Binder mutations against a bacterial type I secretion C-terminal target domain-containing protein

The binder covers a surface made mostly of loops, where acidic side chains lie among two arginines, several glycines and a small nonpolar patch on a helix. This surface belongs to a bacterial type I secretion C-terminal target domain-containing protein, of which the sequence here may be one domain.

Target sequence: MLFGGAGADIITGGAGADRIQGGAGSDTLTGGAGSDVFAWTLADRGTTAAPPQDTITDFNVATPAAGGDVLDLRDLLSGENAGNLANFIHFSTDGTSTTIQISSTGAFSGSNYGTATDQTIVLQNVNLFSGGLSTDQQIIQDLLNKSKLVVDG

Starting minibinder, 94 residues: QSQEDVAETLIEVLKALQNKFKKIKKFNKYFKKVIKIVRKFKKILKKGKATKKKFRRFLRKLMRNLRKFAKAARGNKILHRKLRRVIEYAAAHA

Predicted complex (target, then binder):
């Protein structure tokens, strides 16, 4: 278990499976070897005027059983279920990395991502759109199927 | 986080949970109560009359009612867990 606390932190996991929480502020997170879980809570969200941006430098796209990493949003999101996750989670890419914008209360309406985001996560050098995925729902379903995204149902 | 930010987070979170669980009628009175507590404090903020003492009193009253709600929600694991997280959030600011 690794906590950064308030402020902009740099957190490096070691060998083995780690649970990593950056805390409040914009953090730089590195999982290291092993299947790691990156987690957020209500205390970590910012405001929509100033959403924190956490960067995961080495997110491993393999399944957890094969050593890959997990995003755990259960303690950040409120009101989510299997049918409404696109109201909470929006993906974009610059062709190299993936940016994940989150509305912790499900306020996304298909075009308000710039004003309704209260947490941002960057997966550095990971493009979740590769392999033909193009919509939020497709990426969400792929991550859920691979046990790489954890939410409450 | 300012007192305004905390109150806004609390009301947004509680309304999101209320919407998810709106078909379970036994929770309606609990949601109404806790949302009303936050709404009353937001009015104090809007009038420019909030103090640290009033903020702490608001959070303590909110936490008491959230704990009653969590007890009533023990049979709903997801709602119970979410309410505990709201209580922890409020406690961190008290």
């Amino acid at each position: 278990m690794l906590f950064g606390g308030a402020g902009a932190d740099i957190i490096t996991g070691g060998a083995g499976a780690d649970r990593i929480q950056g805390g409040a502020g914009s953090d730089t997170l590195t999982g290291g070897a092993g299947s790691d879980v990156f987690a957020w809570t209500l205390a970590d969200r910012g405001t929509t005027a100033a959403p924190p941006q956490d960067t995961i430098t080495d997110f491993n796209v393999a399944t957890p059983a094969a050593g890959g990493d997990v995003l755990d949003l259960r303690d950040l999101l409120s009101g989510e279920n299997a049918g409404n996750l696109a109201n909470f989670i929006h993906f974009s890419t610059d062709g190299t990395s993936t940016t994940i914008q989150i509305s912790s209360t499900g306020a996304f309406s298909g075009s308000n991502y710039g004003t309704a985001t209260d947490q941002t996560i960057v997966l550095q050098n990971v493009n979740l759109f590769s392999g033909g995925l193009s919509t939020d729902q497709q990426i969400i379903q792929d991550l859920l199927n691979k046990s790489k995204l954890v939410v409450d149902g | 986080q300012s007192q305004e930010d905390v109150a806004e987070t609390l009301i947004e979170v509680l309304k999101a949970l209320q919407n998810k669980f709106k078909k379970i009628k036994k929770f309606n009175k609990y949601f109404k109560k806790v949302i009303k507590i936050v709404r009353k404090f937001k009015k104090i903020l809007k009038k420019g009359k909030a103090t640290k003492k009033k903020f702490r009193r608001f959070l303590r009253k909110l936490m008491r009612n959230l704990r009653k709600f969590a007890k009533a929600a023990r049979g709903n694991k997801i709602l119970h867990r979410k309410l505990r997280r709201v209580i922890e959030y409020a406690a961190a600011h008290a």

At the start, the binder's first helix runs along target Leu42, Arg45, Thr47, Ser78 to Glu80 and Thr105. Its fourth helix faces target Arg74, Asp75, Glu80 and Asp152, and also reaches Leu42. All structures and binding effects here come from computation, not experiment. Each mutant is made from the current lead, the best design so far, and compared with it.

1. Glutamine in place of Arg85 gives a predicted gain in affinity. On the fourth helix, the arginine forms a salt bridge with target Asp75, while glutamine rests against the same residue without a charge. That bridge appears dispensable, though the contacts do not explain the gain. This mutant becomes the current lead.

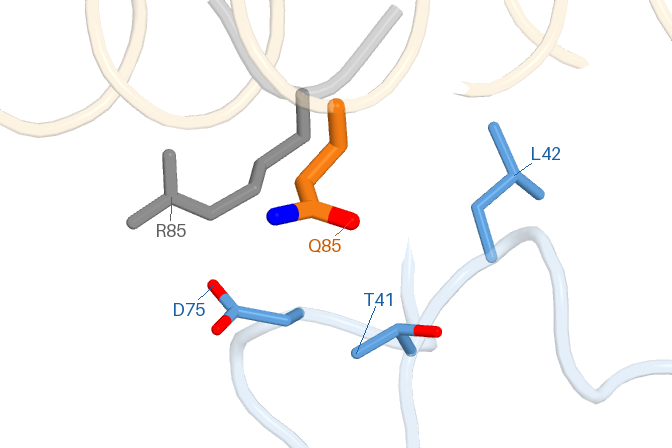
Glutamine in place of Arg85 near target Thr41, Leu42 and Asp75, with the old side chain gray, the new one orange and target residues blue. The close-ups each come from a single predicted structure, whose polar contacts are dashed; the text follows the consensus of the predictions, so the two can differ.

2. With aspartate in place of Glu12, glutamate in place of Arg81 and phenylalanine in place of Lys82, predicted affinity is far down. No reliable bound arrangement emerges. In the current lead, Glu12 only grazes target Thr105, but Arg81 pairs with target Asp75 and Asp152, and Lys82 with target Glu80 and Asp152. Removing two positive charges and adding a negative one probably suits this acidic patch poorly.

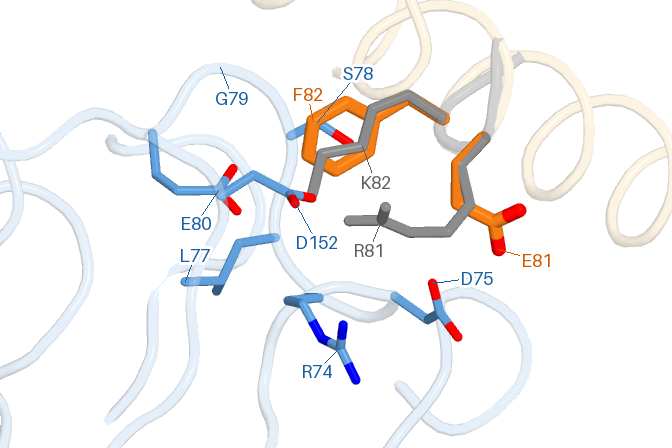
Phenylalanine in place of Lys82 and glutamate in place of Arg81, laid onto the earlier pose near target Arg74, Asp75, Glu80 and Asp152.

3. The mutant with valine in place of Glu12, tyrosine in place of Arg81 and phenylalanine in place of Lys82 is expected to sink far below the current lead in affinity. It cannot be placed on the target with confidence. No acid is added this time, which suggests that losing the salt bridges, or adding bulky rings, is harmful enough.

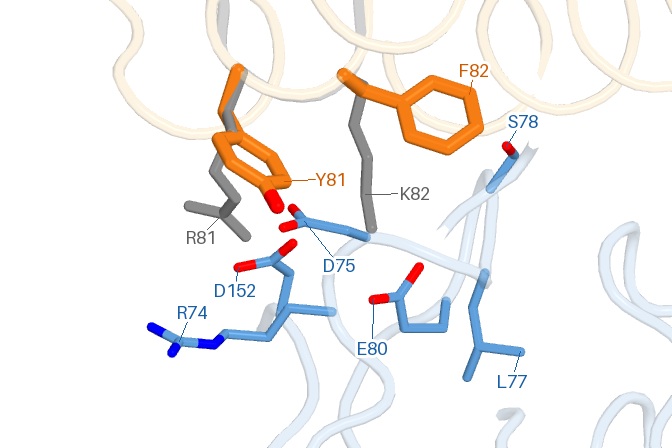
Phenylalanine in place of Lys82 and tyrosine in place of Arg81, laid onto the earlier pose near target Arg74, Asp75, Glu80 and Asp152.

4. Valine in place of Thr9, aspartate in place of Ala16 and asparagine in place of Arg81 bring a large predicted loss of affinity. The model finds no dependable complex. On the current lead's first helix, Thr9 lies against target Arg45 and Ala16 against target Ser78. Burying a charge where alanine fits could be costly, as could losing the binder's Arg81 bridges, but the effects cannot be separated.

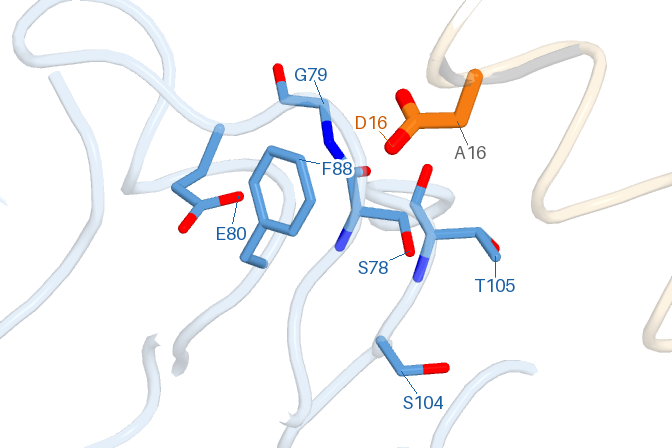
Aspartate in place of Ala16, laid onto the earlier pose near target Ser78, Gly79, Glu80 and Thr105.

5. With methionine in place of Gln1, glutamine in place of Glu8 and isoleucine in place of Thr9, predicted affinity is up. The binder's first residue shifts from target Thr47 to Gly46, position 8 makes no lasting contact either way, and Ile9 stays against target Arg45. Binder Glu12 also gains a salt bridge to that arginine, and binder Tyr89 a contact with target Ala43. More nonpolar packing may help, though no single mutation can be credited. All three carry forward.

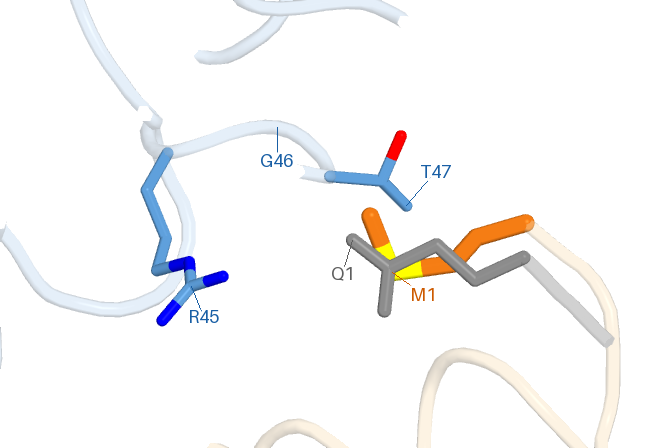
Methionine in place of Gln1, with target Arg45, Gly46 and Thr47.

6. The mutant with tyrosine in place of Arg81 and asparagine in place of Gln85 is expected to stay about level with the current lead in affinity. Tyr81 has no steady partner, giving up the bridges to target Asp75 and Asp152. Asn85 adds a hydrogen bond to target Asp75, and binder Ile78 meets target Gly153. Binder Arg81 therefore seems replaceable, at least with this possible compensation. Neither mutation is kept.

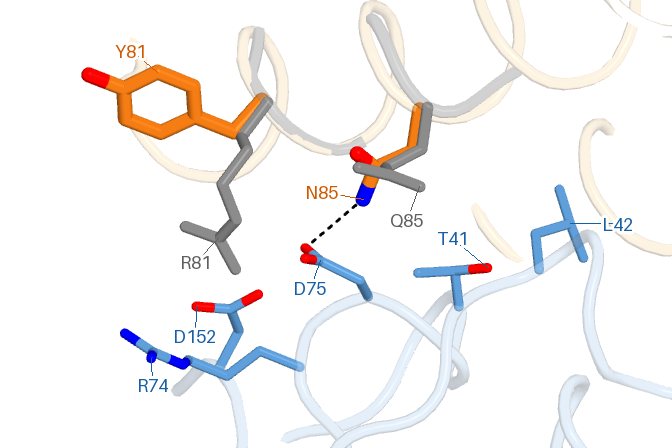
Asparagine in place of Gln85 and tyrosine in place of Arg81, with target Arg74, Asp75 and Asp152.

7. Asparagine in place of Asp5, tyrosine in place of Glu12 and alanine in place of Lys82 give a large loss in computed affinity. The binding position becomes uncertain. In the current lead, Asp5 touches target Thr47 and Glu12 pairs with target Arg45. Lys82, besides its two salt bridges, hydrogen-bonds to the backbone of target Arg74 and Leu77. Alanine can supply none of those bonds, making it a likely contributor.

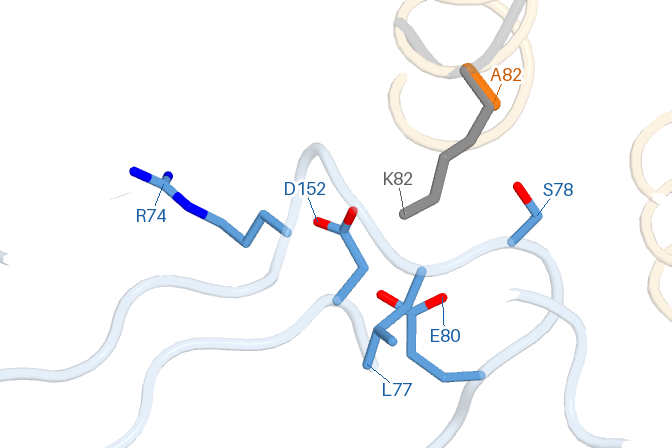
Alanine in place of Lys82, laid onto the earlier pose near target Arg74, Leu77, Glu80 and Asp152.

8. With tyrosine in place of Leu17, predicted affinity is down. Both side chains reach from the first helix to target Ser78, but binder Lys20 loses its hydrogen bond to the backbone of target Gly153. The larger ring may disturb the neighbouring fit, and leucine stays.

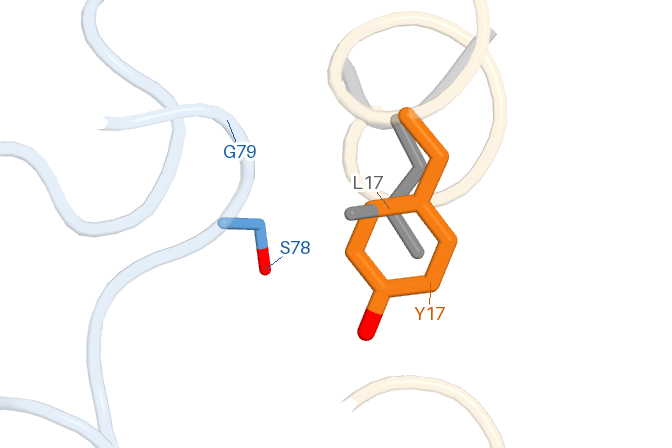
Tyrosine in place of Leu17, beside target Ser78 and Gly79.

9. The mutant with asparagine in place of Met1 is predicted to fall below the current lead in affinity. Methionine lies against target Gly46, whereas asparagine finds no stable contact. A longer, less polar side chain seems better able to cover this loop, and methionine is retained.

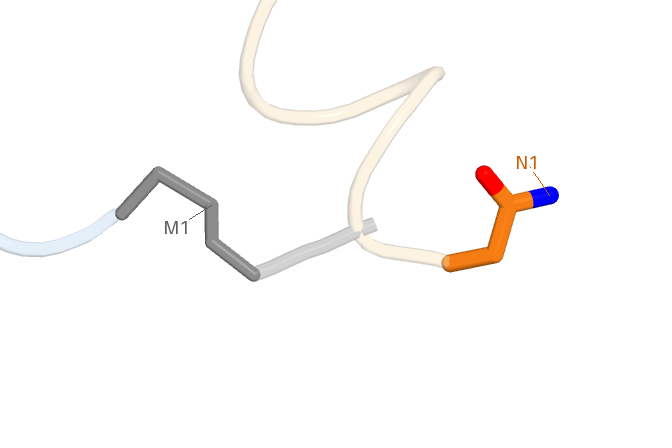
Asparagine in place of Met1, with the old binder laid onto the new pose and no target residue close enough to draw.

10. Methionine in place of Arg81 and leucine in place of Lys82 produce a steep predicted loss of affinity. No convincing complex results. These side chains keep some bulk but cannot form salt bridges with target Asp75, Glu80 or Asp152, so nonpolar packing seems a poor substitute for charge. Given the tolerance at position 81 in mutant 6, suspicion falls mainly on losing Lys82.

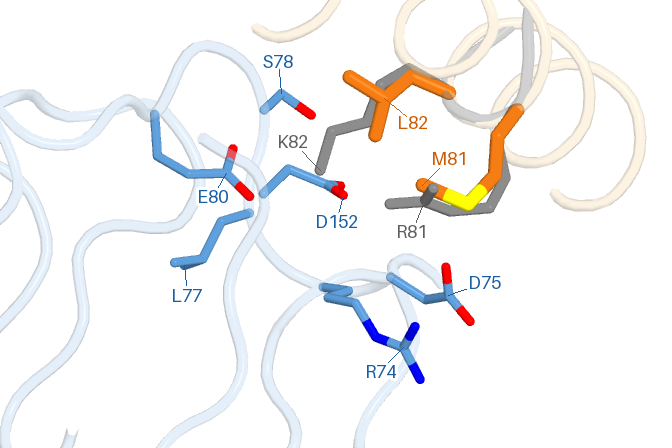
Leucine in place of Lys82 and methionine in place of Arg81, laid onto the earlier pose near target Asp75, Glu80 and Asp152.

11. With aspartate in place of Glu12 and phenylalanine in place of Tyr89, modelled affinity is up. The shorter acid trades the bridge to target Arg45 for contact with target Thr105. Phe89, lacking the hydroxyl, keeps target Leu42 but leaves target Ala43. Binder Met1 gains target Thr47, and binder Val13 takes over from Ala16 against target Thr105. The benefit may come from a resettled first helix or a more hydrophobic ring beside leucine. Both mutations enter the current lead.

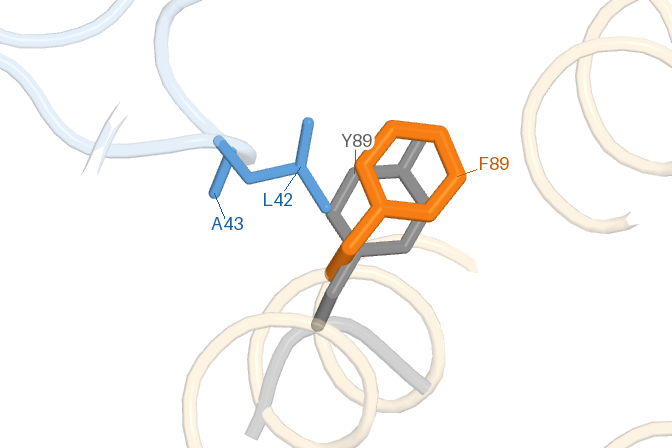
Phenylalanine in place of Tyr89, beside target Leu42 and Ala43.

12. The mutant with histidine in place of Ala16 is expected to drop far below the current lead in affinity. Histidine leaves target Ser78 to lie against target Thr105 and hydrogen-bond to its backbone, while binder Val13 loses its contact there. The ring probably crowds a close-fitting spot, at a cost the new bond cannot repay.

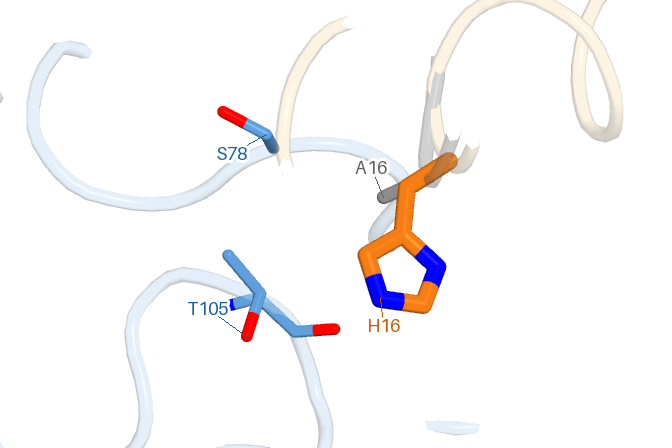
Histidine in place of Ala16, with target Ser78 and Thr105.

13. Serine in place of Met1, methionine in place of Arg81 and aspartate in place of Lys82 lead to a large predicted loss of affinity. No trustworthy pose is found. Serine is probably too short to cover target Gly46 and Thr47, methionine cannot pair with target Asp75, and aspartate would face the like charges of target Glu80 and Asp152. Any of these may contribute.

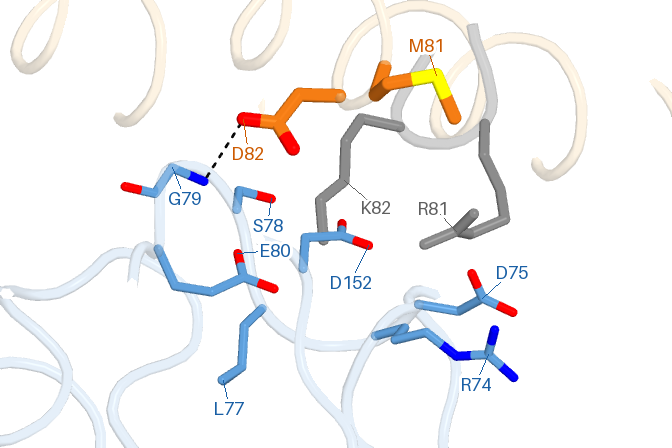
Aspartate in place of Lys82 and methionine in place of Arg81, with target Arg74, Asp75, Glu80 and Asp152.

14. With threonine in place of Val13, arginine in place of Lys20 and phenylalanine in place of Lys82, predicted affinity is sharply down. The complex is again unresolved. In the current lead, Val13 touches target Leu42 and Thr105, and Lys20 bonds to the backbone of target Glu80 and Gly153. Both sites could suffer, and keeping binder Arg81 does not rescue a mutant that also lacks Lys82.

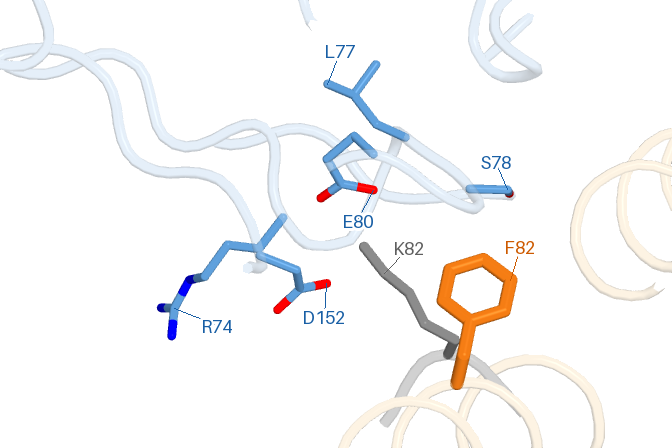
Phenylalanine in place of Lys82, with target Arg74, Leu77, Glu80 and Asp152.

15. The mutant with glutamate in place of Ile9 is predicted to sink far below the current lead in affinity. Glutamate stays against target Arg45 and adds a salt bridge, but binder Met1 loses target Gly46 and binder Val13 loses target Thr105. The new charge pair seems to come at the expense of packing along the first helix, and isoleucine stays.

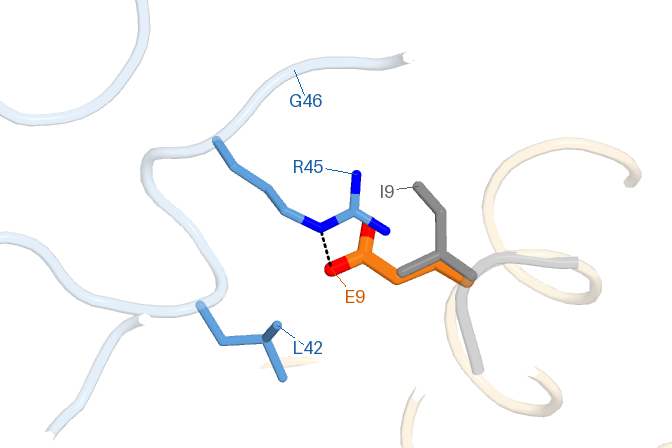
Glutamate in place of Ile9, with target Leu42, Arg45 and Gly46.

The best design overall is mutant 11, which has a confidently modelled interface and far better predicted affinity than the start. It carries Met1, Gln8, Ile9, Asp12, Gln85 and Phe89.

Final sequence: MSQEDVAQILIDVLKALQNKFKKIKKFNKYFKKVIKIVRKFKKILKKGKATKKKFRRFLRKLMRNLRKFAKAARGNKILHRKLRQVIEFAAAHA

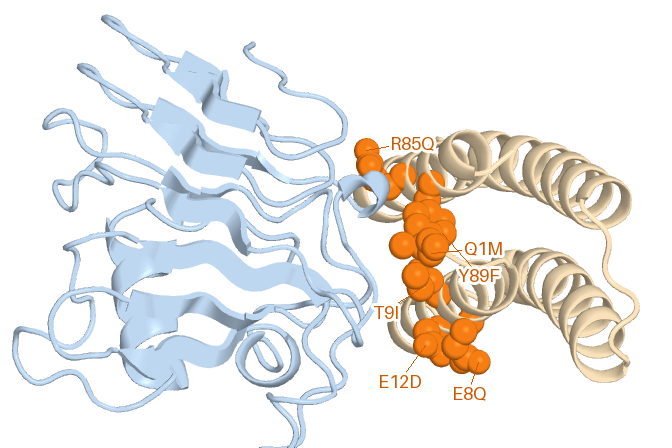
The whole final complex, with the target pale blue, the binder pale orange and side chains that differ from the start as orange spheres.

On the binder's fourth helix, the predictions favor lysine at 82, where it reaches target Glu80, Asp152 and the loop backbone. Every mutant lacking it fares far worse, although it is never changed alone. Position 81 appears more tolerant, neutral glutamine is preferred to arginine at 85, and phenylalanine at 89 fits against target Leu42.

At the binder's N-terminus and along its first helix, the predictions favor close nonpolar packing: methionine at 1, isoleucine at 9, a small alanine at 16 and leucine at 17, with Asp12, Val13 and Lys20 adding further contacts. They argue against nonpolar or acidic residues at 82, rings at 16 or 17, and glutamate at 9. An extra hydrogen bond or salt bridge appears to be a poor trade here when it displaces neighbouring contacts.